Engineer: Which surface of CcbP, the calcium binding protein from Anabaena, does this nanobody cover? Here are the sequences.

Target: MEIIVDAYGPEEQAIGWYCYLENNLQFPFSARYIDRRPRSGCDIVREVTVTGLAELEECEAEIYVLIDWDGDPLPVPLRKVDPFTTDEKTLEAVGDWHYWVDQGYGYT

Starting nanobody: QVQLQESGGGLVQPGGSLRLSCAASGDIDGIVLVGWYRQSPGKQRELVATISADGYVSHVYSVKGRFTISRENAKNAWYLQMNSLKPEDTGVYYCHARDFDLDSSWGQGTQVTVSS

Here is the predicted structure of the unmutated complex.
């Protein structure tokens, strides 16, 4: 994964990540959504159900997933989502994305 | 409680442009999603575009490429830039905010009229 990703430009890297995540995330899954309030700076944690990936063109700078927000989908960055349930493919795939972002390879 | 106020509506010819503004006040720290909706006479209010607190943007197909939703954090304001306006875009445009505590707020609306 890391060697292949280093060979691609940012746009191709985003497409590759989207395809990888689409193939390896098993929706729906449970997670903690961690949100930092922009003015107070306090972190808020909420248990959520992740229901899908958001469309790629809106994710060029980041990968977004959809969480169930009182019956409506809310797009949030995958970097703010910490899965705590069951499926090893999902845990590994989210972990791979978090590692990638933590190394500074994403567009931010 | 979040309070929303729209502005920028008016009368414009087909092919023209308008920029709608939505100013927010009150408990704005928790806003997670802002949307623009519109309502034509005799029809239900329909979604036009949304922007999340993290910057994820979505537009409905009928306005994609013509309308752009954006945010200006320094002014606690959201905008809808409307280009290439058509008569079918006529209606009252509402700003809507949803917060982290699952509450929502609507503005009072601003009229957009596209006619020759």
């Amino acid at each position: 994964m890391e060697i292949i990703v280093d060979a691609y430009g940012p746009e191709e890297q985003a497409i590759g990540w989207y395809c990888y995540l689409e193939n390896n995330l098993q929706f729906p899954f449970s997670a903690r959504y961690i949100d930092r309030r922009p003015r107070s700076g306090c972190d808020i944690v909420r248990e959520v159900t992740v229901t899908g990936l958001a469309e790629l063109e809106e994710c060029e700078a980041e990968i977004y997933v959809l969480i169930d927000w009182d019956g409506d989908p809310l797009p949030v960055p995958l970097r703010k989502v910490d899965p705590f349930t069951t499926d090893e493919k999902t845990l590994e795939a989210v972990g791979d994305w978090h590692y990638w972002v933590d190394q500074g390879y994403g567009y931010t | 409680q979040v309070q929303l106020q729209e502005s920028g509506g008016g009368l414009v010819q087909p092919g023209g442009s308008l920029r709608l503004s939505c100013a927010a006040s009150g408990d704005i720290d928790g806003i997670v999603l802002v949307g623009w909706y519109r309502q034509s006479p005799g029809k239900q209010r329909e979604l036009v575009a949304t922007i999340s607190a993290d910057g994820y943007v979505s537009h409905v197909y009928s306005v994609k490429g013509r309308f752009t939703i954006s945010r200006e954090n320094a002014k606690n304001a959201w905008y809808l830039q409307m280009n290439s306006l058509k008569p079918e875009d006529t209606g009252v445009y509402y700003c809507h905010a949803r917060d982290f505590d699952l509450d929502s707020s609507w503005g009072q609306g601003t009229q957009v009229t596209v006619s020759s």

Analyst: It covers several strands and adjoining loops. The target offers a basic stretch at R37 and R39, an acidic one at D70 and D72, and aromatic or nonpolar side chains such as Y64, W69 and L74. Numbering is sequential along each chain, with no antibody scheme. The structures are computed rather than measured, so every effect on binding is a prediction.

Engineer: What does F100->Y in the nanobody's CDR3 do?

Analyst: Predicted binding is essentially unchanged. F100 lies against the target's Y33, I44, R46 and W69. Tyrosine adds a hydrogen bond to the target's D35 but gives up packing on Y33 and R46, so gains and losses may cancel. The starting design remains the current lead.

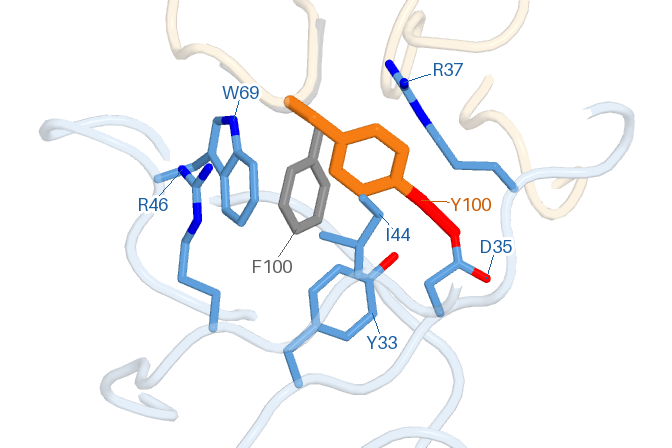
F100->Y near the target's Y33, D35, I44 and W69, with the old side chain gray, the new one orange and target residues blue. Each close-up shows one of several predicted models, with close polar atoms joined by dashes; the description keeps to bonds found in a majority of the models.

Engineer: And D29->T in CDR1?

Analyst: The modelled interaction holds about level. Aspartate rests along the target's R37, P38 and R39 and hydrogen bonds to S40 and the R39 backbone, whereas threonine only grazes R39. Those contacts seem to contribute less than their appearance suggests. D29 stays.

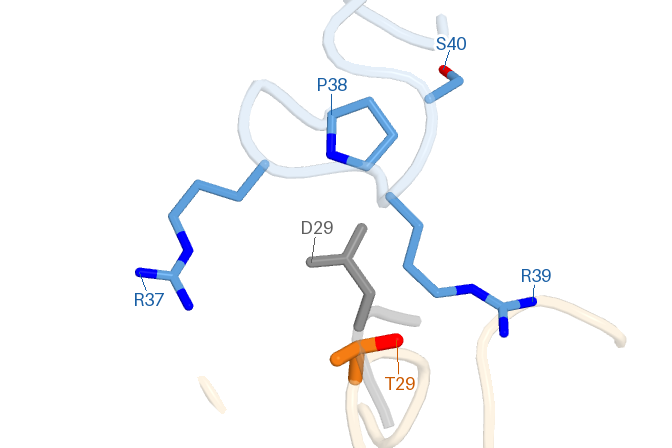
D29->T beside the target's R37, P38, R39 and S40.

Engineer: What about its neighbor, G30->D?

Analyst: This mutant is predicted to bind more tightly. Glycine hardly reaches the target's R37, while aspartate forms a salt bridge with it. That charge pairing probably outweighs the contacts that the nanobody's I28 and D29 lose nearby. The mutant becomes the current lead.

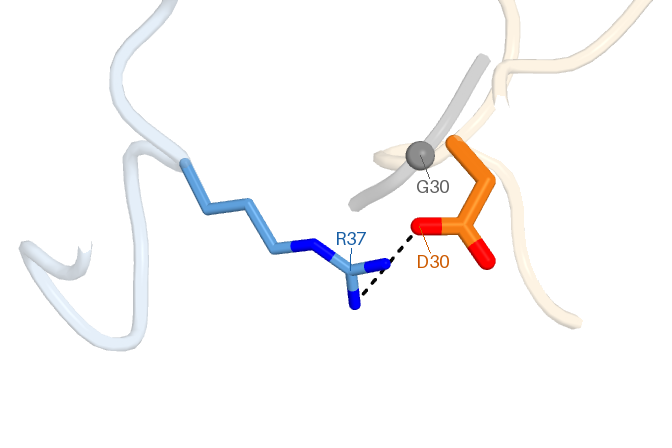
G30->D with the target's R37.

Engineer: How does S52->L in CDR2 fare on that background?

Analyst: It is a far poorer predicted binder. Serine only brushes the target's Y64 and P75, and with leucine no reliable binding arrangement emerges. Crowding is possible, but there are no trustworthy contacts to confirm it.

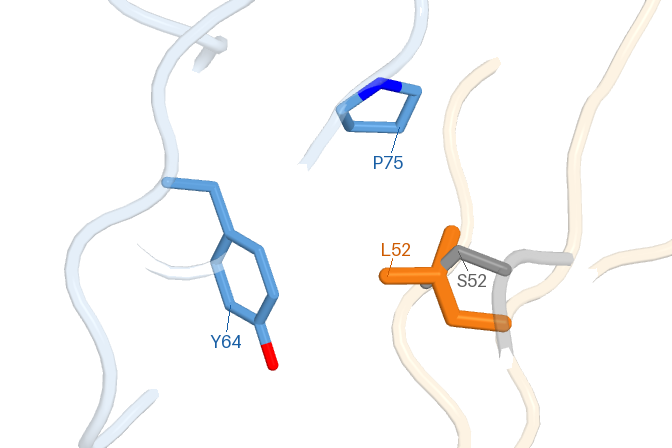
S52->L near the target's Y64 and P75.

Engineer: And V57->L, also in CDR2?

Analyst: Predicted binding hardly moves. Either side chain just skims the target's E57, so the extra carbon apparently finds little to do. The current lead keeps valine.

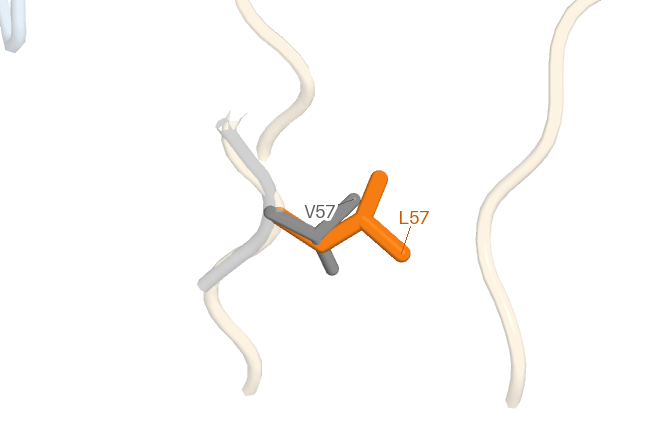
V57->L, with no target residue close enough to be drawn.

Engineer: What happens with R98->N in CDR3?

Analyst: The modelled interaction gets much weaker. Arginine forms salt bridges with the target's D70 and D72, lies against W69 and hydrogen bonds to its backbone. The shorter, neutral asparagine touches W69 and L74 in a different binding orientation. The long, positive side chain likely anchors the nanobody at this acidic patch.

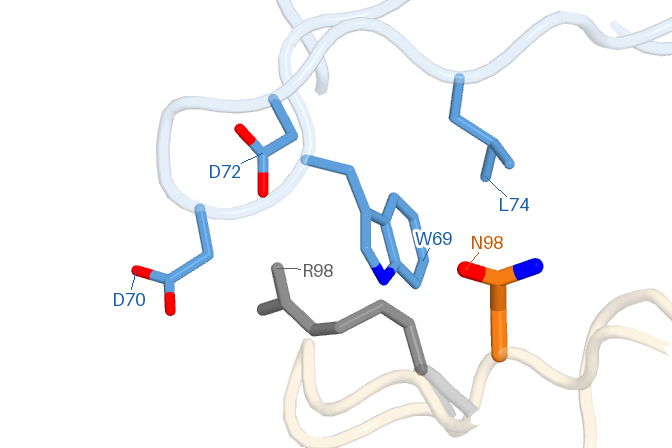
R98->N among the target's W69, D70, D72 and L74.

Engineer: And D99->S next door?

Analyst: That is predicted to impair binding. D99 hydrogen bonds through its backbone to the target's W69, while serine makes only glancing contact, and the nanobody's R98 loses its salt bridge to D70. Aspartate may help by holding the loop in shape.

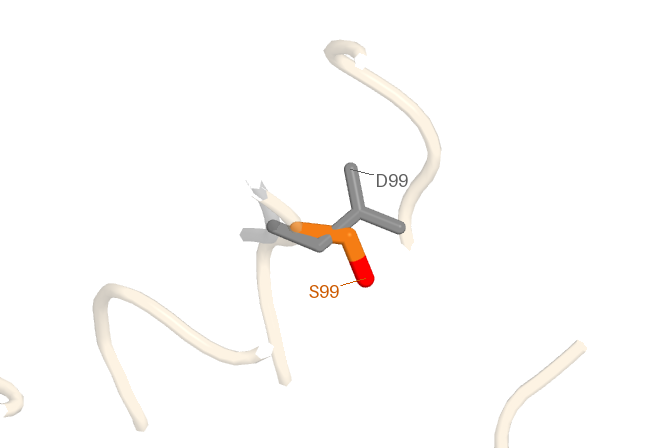
D99->S, with no target residue near enough to be shown.

Engineer: What does Y56->W do in CDR2?

Analyst: The mutant is predicted to bind more weakly. Tyrosine fits against the target's A54, E57, Y64 and P75 and hydrogen bonds to the E55 backbone. Tryptophan settles by the target's Y33, Y64, V76, P77 and K80 as the nanobody shifts, and the nanobody's V32 and L33 leave L74. The larger ring seems to gain contacts at the expense of the overall fit.

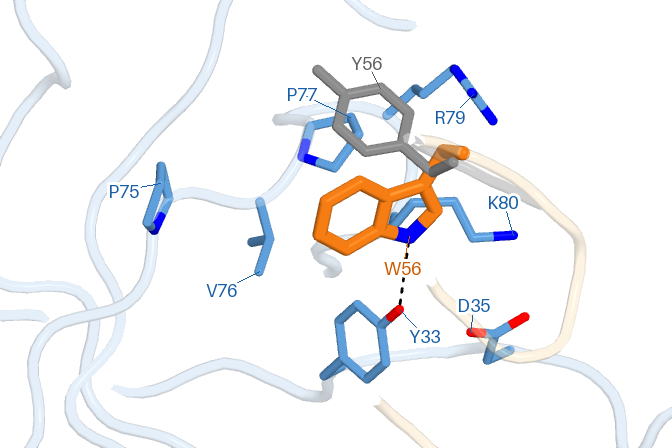
Y56->W near the target's Y33, V76, P77 and K80, with the old binder laid onto the new pose.

Engineer: Back at the nanobody's position 52, what about S52->P?

Analyst: Predicted binding falls sharply. Serine's light touch on the target's Y64 and P75 gives way to a complex that cannot be placed with confidence. Proline restricts the backbone and could distort CDR2, though that is conjecture.

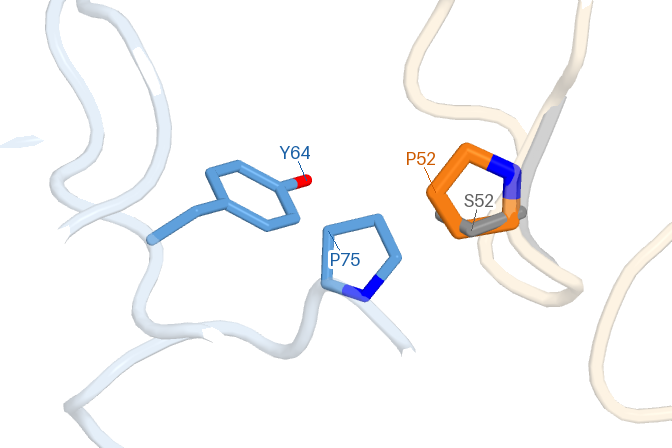
S52->P near the target's Y64 and P75, with the mutant laid onto the earlier design's pose.

Engineer: And V32->F in CDR1?

Analyst: It makes a much poorer predicted binder. Valine nestles against the target's W69 and L74, while phenylalanine contacts L74 and V76. The nanobody's L33 also comes off L74, R98 stops packing on W69, and Y56 loses its bond to E55. The ring is probably too bulky for this spot.

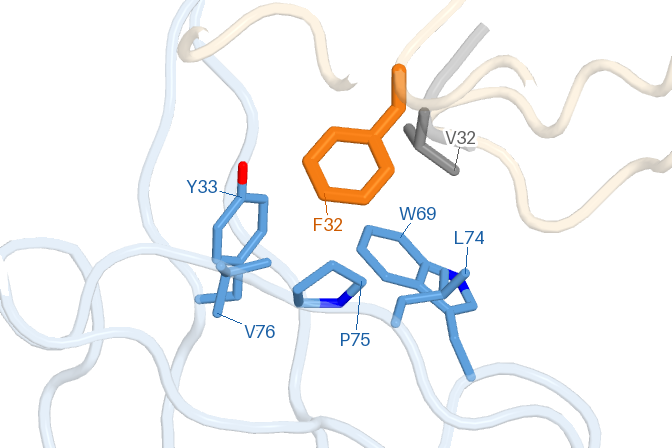
V32->F among the target's W69, L74 and V76.

Engineer: What comes of R98->G in CDR3?

Analyst: The modelled interaction becomes far weaker. Glycine scarcely meets the target's W69, the salt bridges to D70 and D72 vanish, and the nanobody docks differently. Together with asparagine, this points to arginine's charge and reach as important.

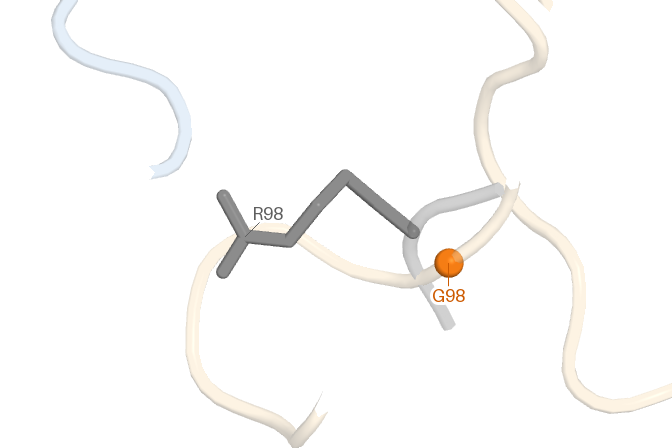
R98->G with the old binder laid onto the new pose and no target residue close enough to be drawn.

Engineer: What does F100->Y do now that the nanobody carries D30?

Analyst: Here it is predicted to improve binding. Tyrosine again hydrogen bonds to the target's D35, but this time keeps Y33 as well as I44 and adds R37, while leaving W69. The nanobody's I28 and D29 also regain contacts with R39 and R37. Since this mutation made no clear difference earlier, its value seems to depend on D30, perhaps through their shared partner R37. This mutant is now the current lead.

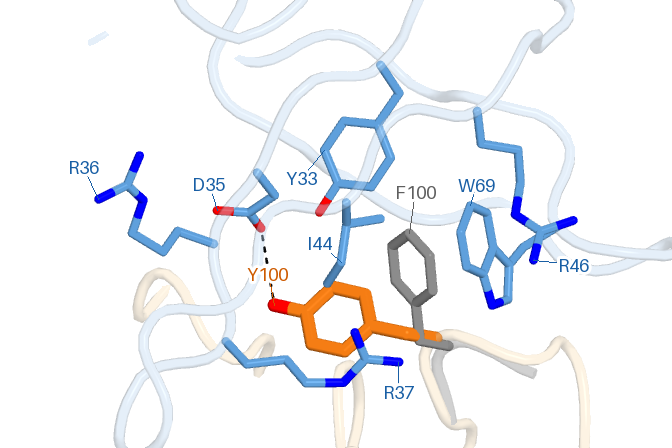
F100->Y among the target's Y33, D35, R37, I44 and R46.

Engineer: How about D54->A in CDR2?

Analyst: Predicted binding gets weaker. Alanine keeps the backbone hydrogen bond to the target's Y64 and the packing on Y64 and P77. It removes a like charge near the target's D35, but also the salt bridge to K80, which appears to matter more.

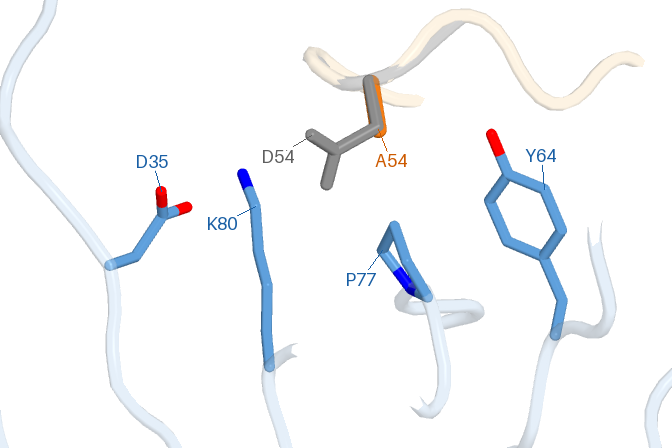
D54->A with the target's D35, Y64, P77 and K80.

Engineer: And L33->F in CDR1?

Analyst: This mutation is predicted to impair binding severely. Both side chains lie against the target's L74, and the nanobody's Y100 loses touch with the target's Y33. The ring may fit less well, but the contacts do not explain so large a drop.

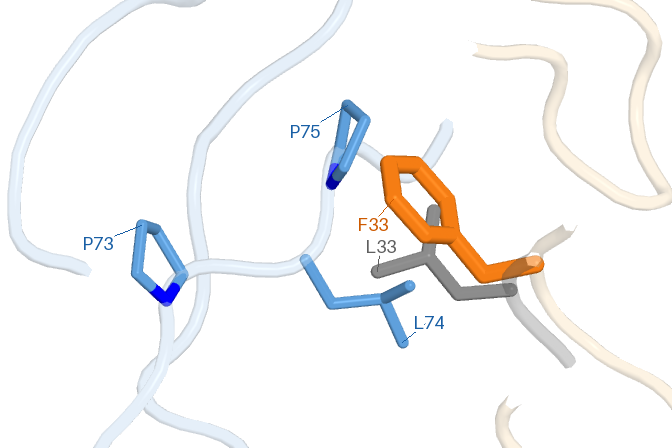
L33->F beside the target's P73, L74 and P75.

Engineer: What about L33->Y at the same place?

Analyst: It is a poorer predicted binder than the current lead, though less so than phenylalanine. Tyrosine stays on the target's L74 and adds a hydrogen bond to D72, while the nanobody's framework K64 loses a salt bridge to E55. The hydroxyl may partly repay the cost of a ring.

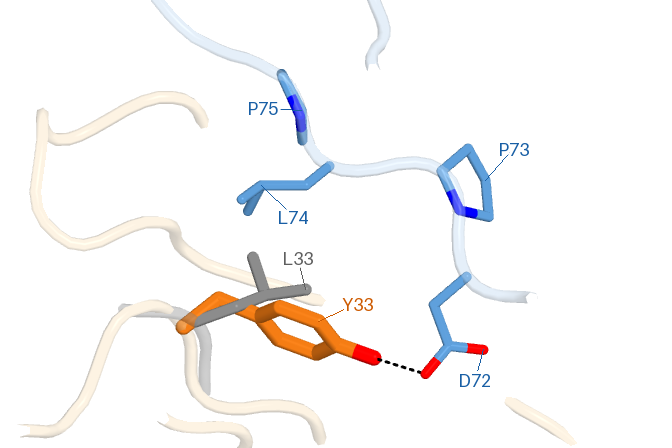
L33->Y beside the target's D72 and L74.

Engineer: What does D29->N do in CDR1?

Analyst: The modelled interaction is about as strong as before. Asparagine stays against the target's R39 but drops the R37 contact and the hydrogen bonds to R39 and S40. As with threonine, the charge here looks dispensable. The current lead retains D29.

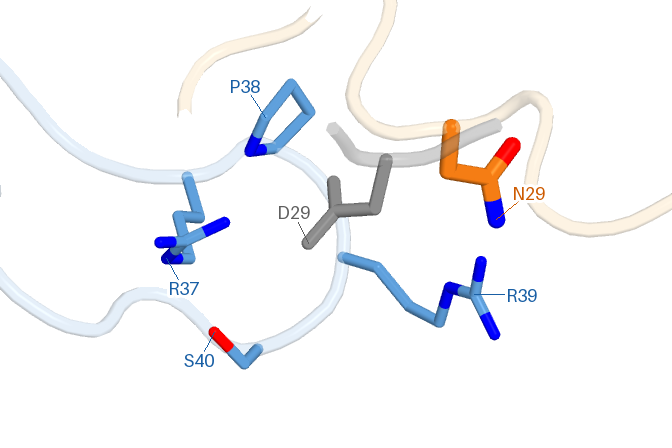
D29->N along the target's R37, R39 and S40.

Engineer: And D30->Y beside it?

Analyst: The mutant is predicted to bind much more weakly. Tyrosine packs against the target's R37 and hydrogen bonds to it, but the salt bridge is gone, and the nanobody's I28 and D29 lose contacts too. A compact negative group seems to suit R37 better than a large neutral one.

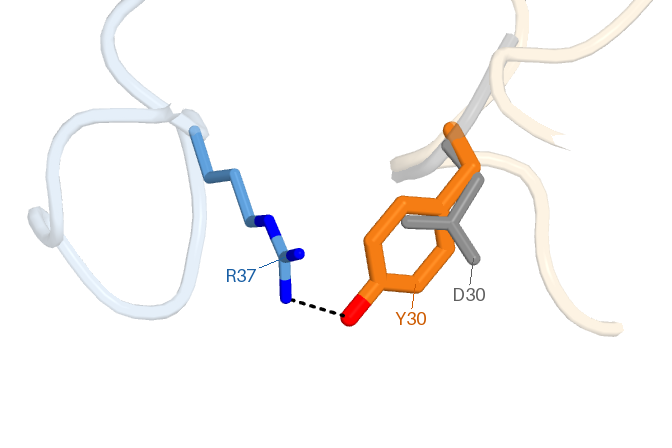
D30->Y with the target's R37.

Engineer: How does L102->N in CDR3 turn out?

Analyst: The modelled interaction weakens greatly. Leucine lies across the target's R46, W69 and D70, whereas asparagine retains only D70. Losing nonpolar cover over W69 and the R46 side chain is a likely cause, despite a new salt bridge from the nanobody's D29 to R39.

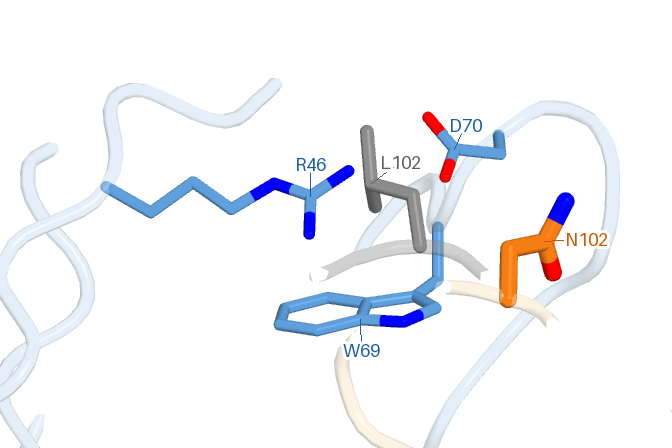
L102->N near the target's R46, W69 and D70.

Engineer: And S52->R in CDR2?

Analyst: It is predicted to bind more weakly. Where serine barely reaches the target's P75, arginine contacts Y64, P75 and P77 and hydrogen bonds to the P75 backbone. It also brings positive charge near K80, and the nanobody shifts, shedding CDR1 contacts with R37 and R39. Serine may simply disturb this region least, although size alone cannot explain why arginine costs less than leucine or proline.

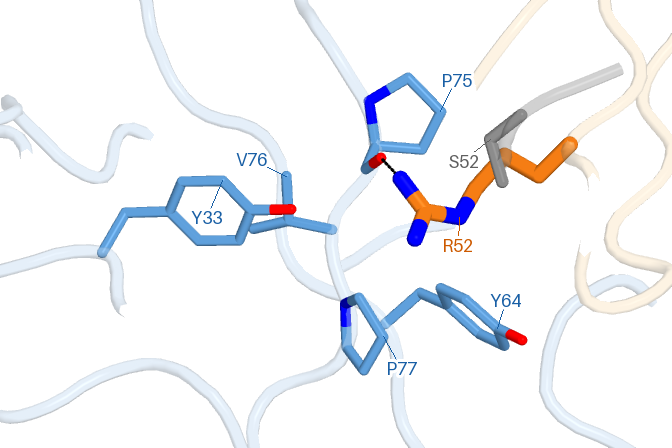
S52->R near the target's Y64, P75 and P77.

Engineer: Which design comes out best overall?

Analyst: The one carrying G30->D and F100->Y. It is a far better predicted binder than the start, and its interface is modelled with confidence.

Final nanobody: QVQLQESGGGLVQPGGSLRLSCAASGDIDDIVLVGWYRQSPGKQRELVATISADGYVSHVYSVKGRFTISRENAKNAWYLQMNSLKPEDTGVYYCHARDYDLDSSWGQGTQVTVSS

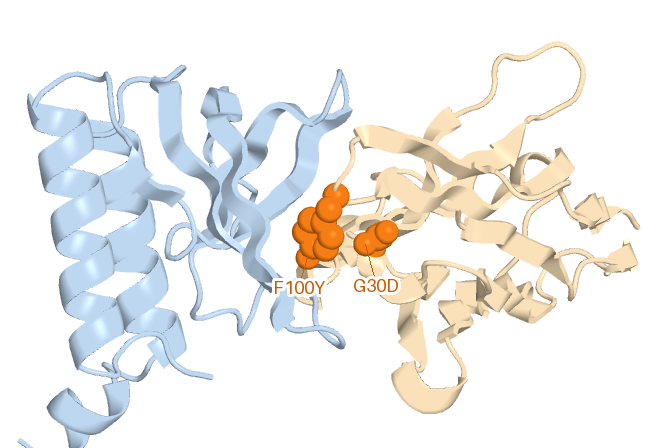
The whole final complex, with the target pale blue, the nanobody pale orange and the side chains from G30->D and F100->Y as orange spheres.

Engineer: So what does this target want from a binder?

Analyst: The predictions favor matched charges around a closely fitted nonpolar patch. The nanobody's D30 pairs with the target's R37, R98 with D70 and D72, and D54 with K80. Medium nonpolar side chains at V32, L33 and L102 cover the target's W69 and L74. Tyrosine is preferred at nanobody position 56, and at 100 when D30 is present, with serine at 52 and aspartate at 99. Positions 29 and 57 tolerate the modest changes tried. The predictions argue against removing those paired charges, putting rings at 32 or 33, enlarging 56, making 102 polar, or placing a long side chain or proline at 52, even when the change brings new contacts.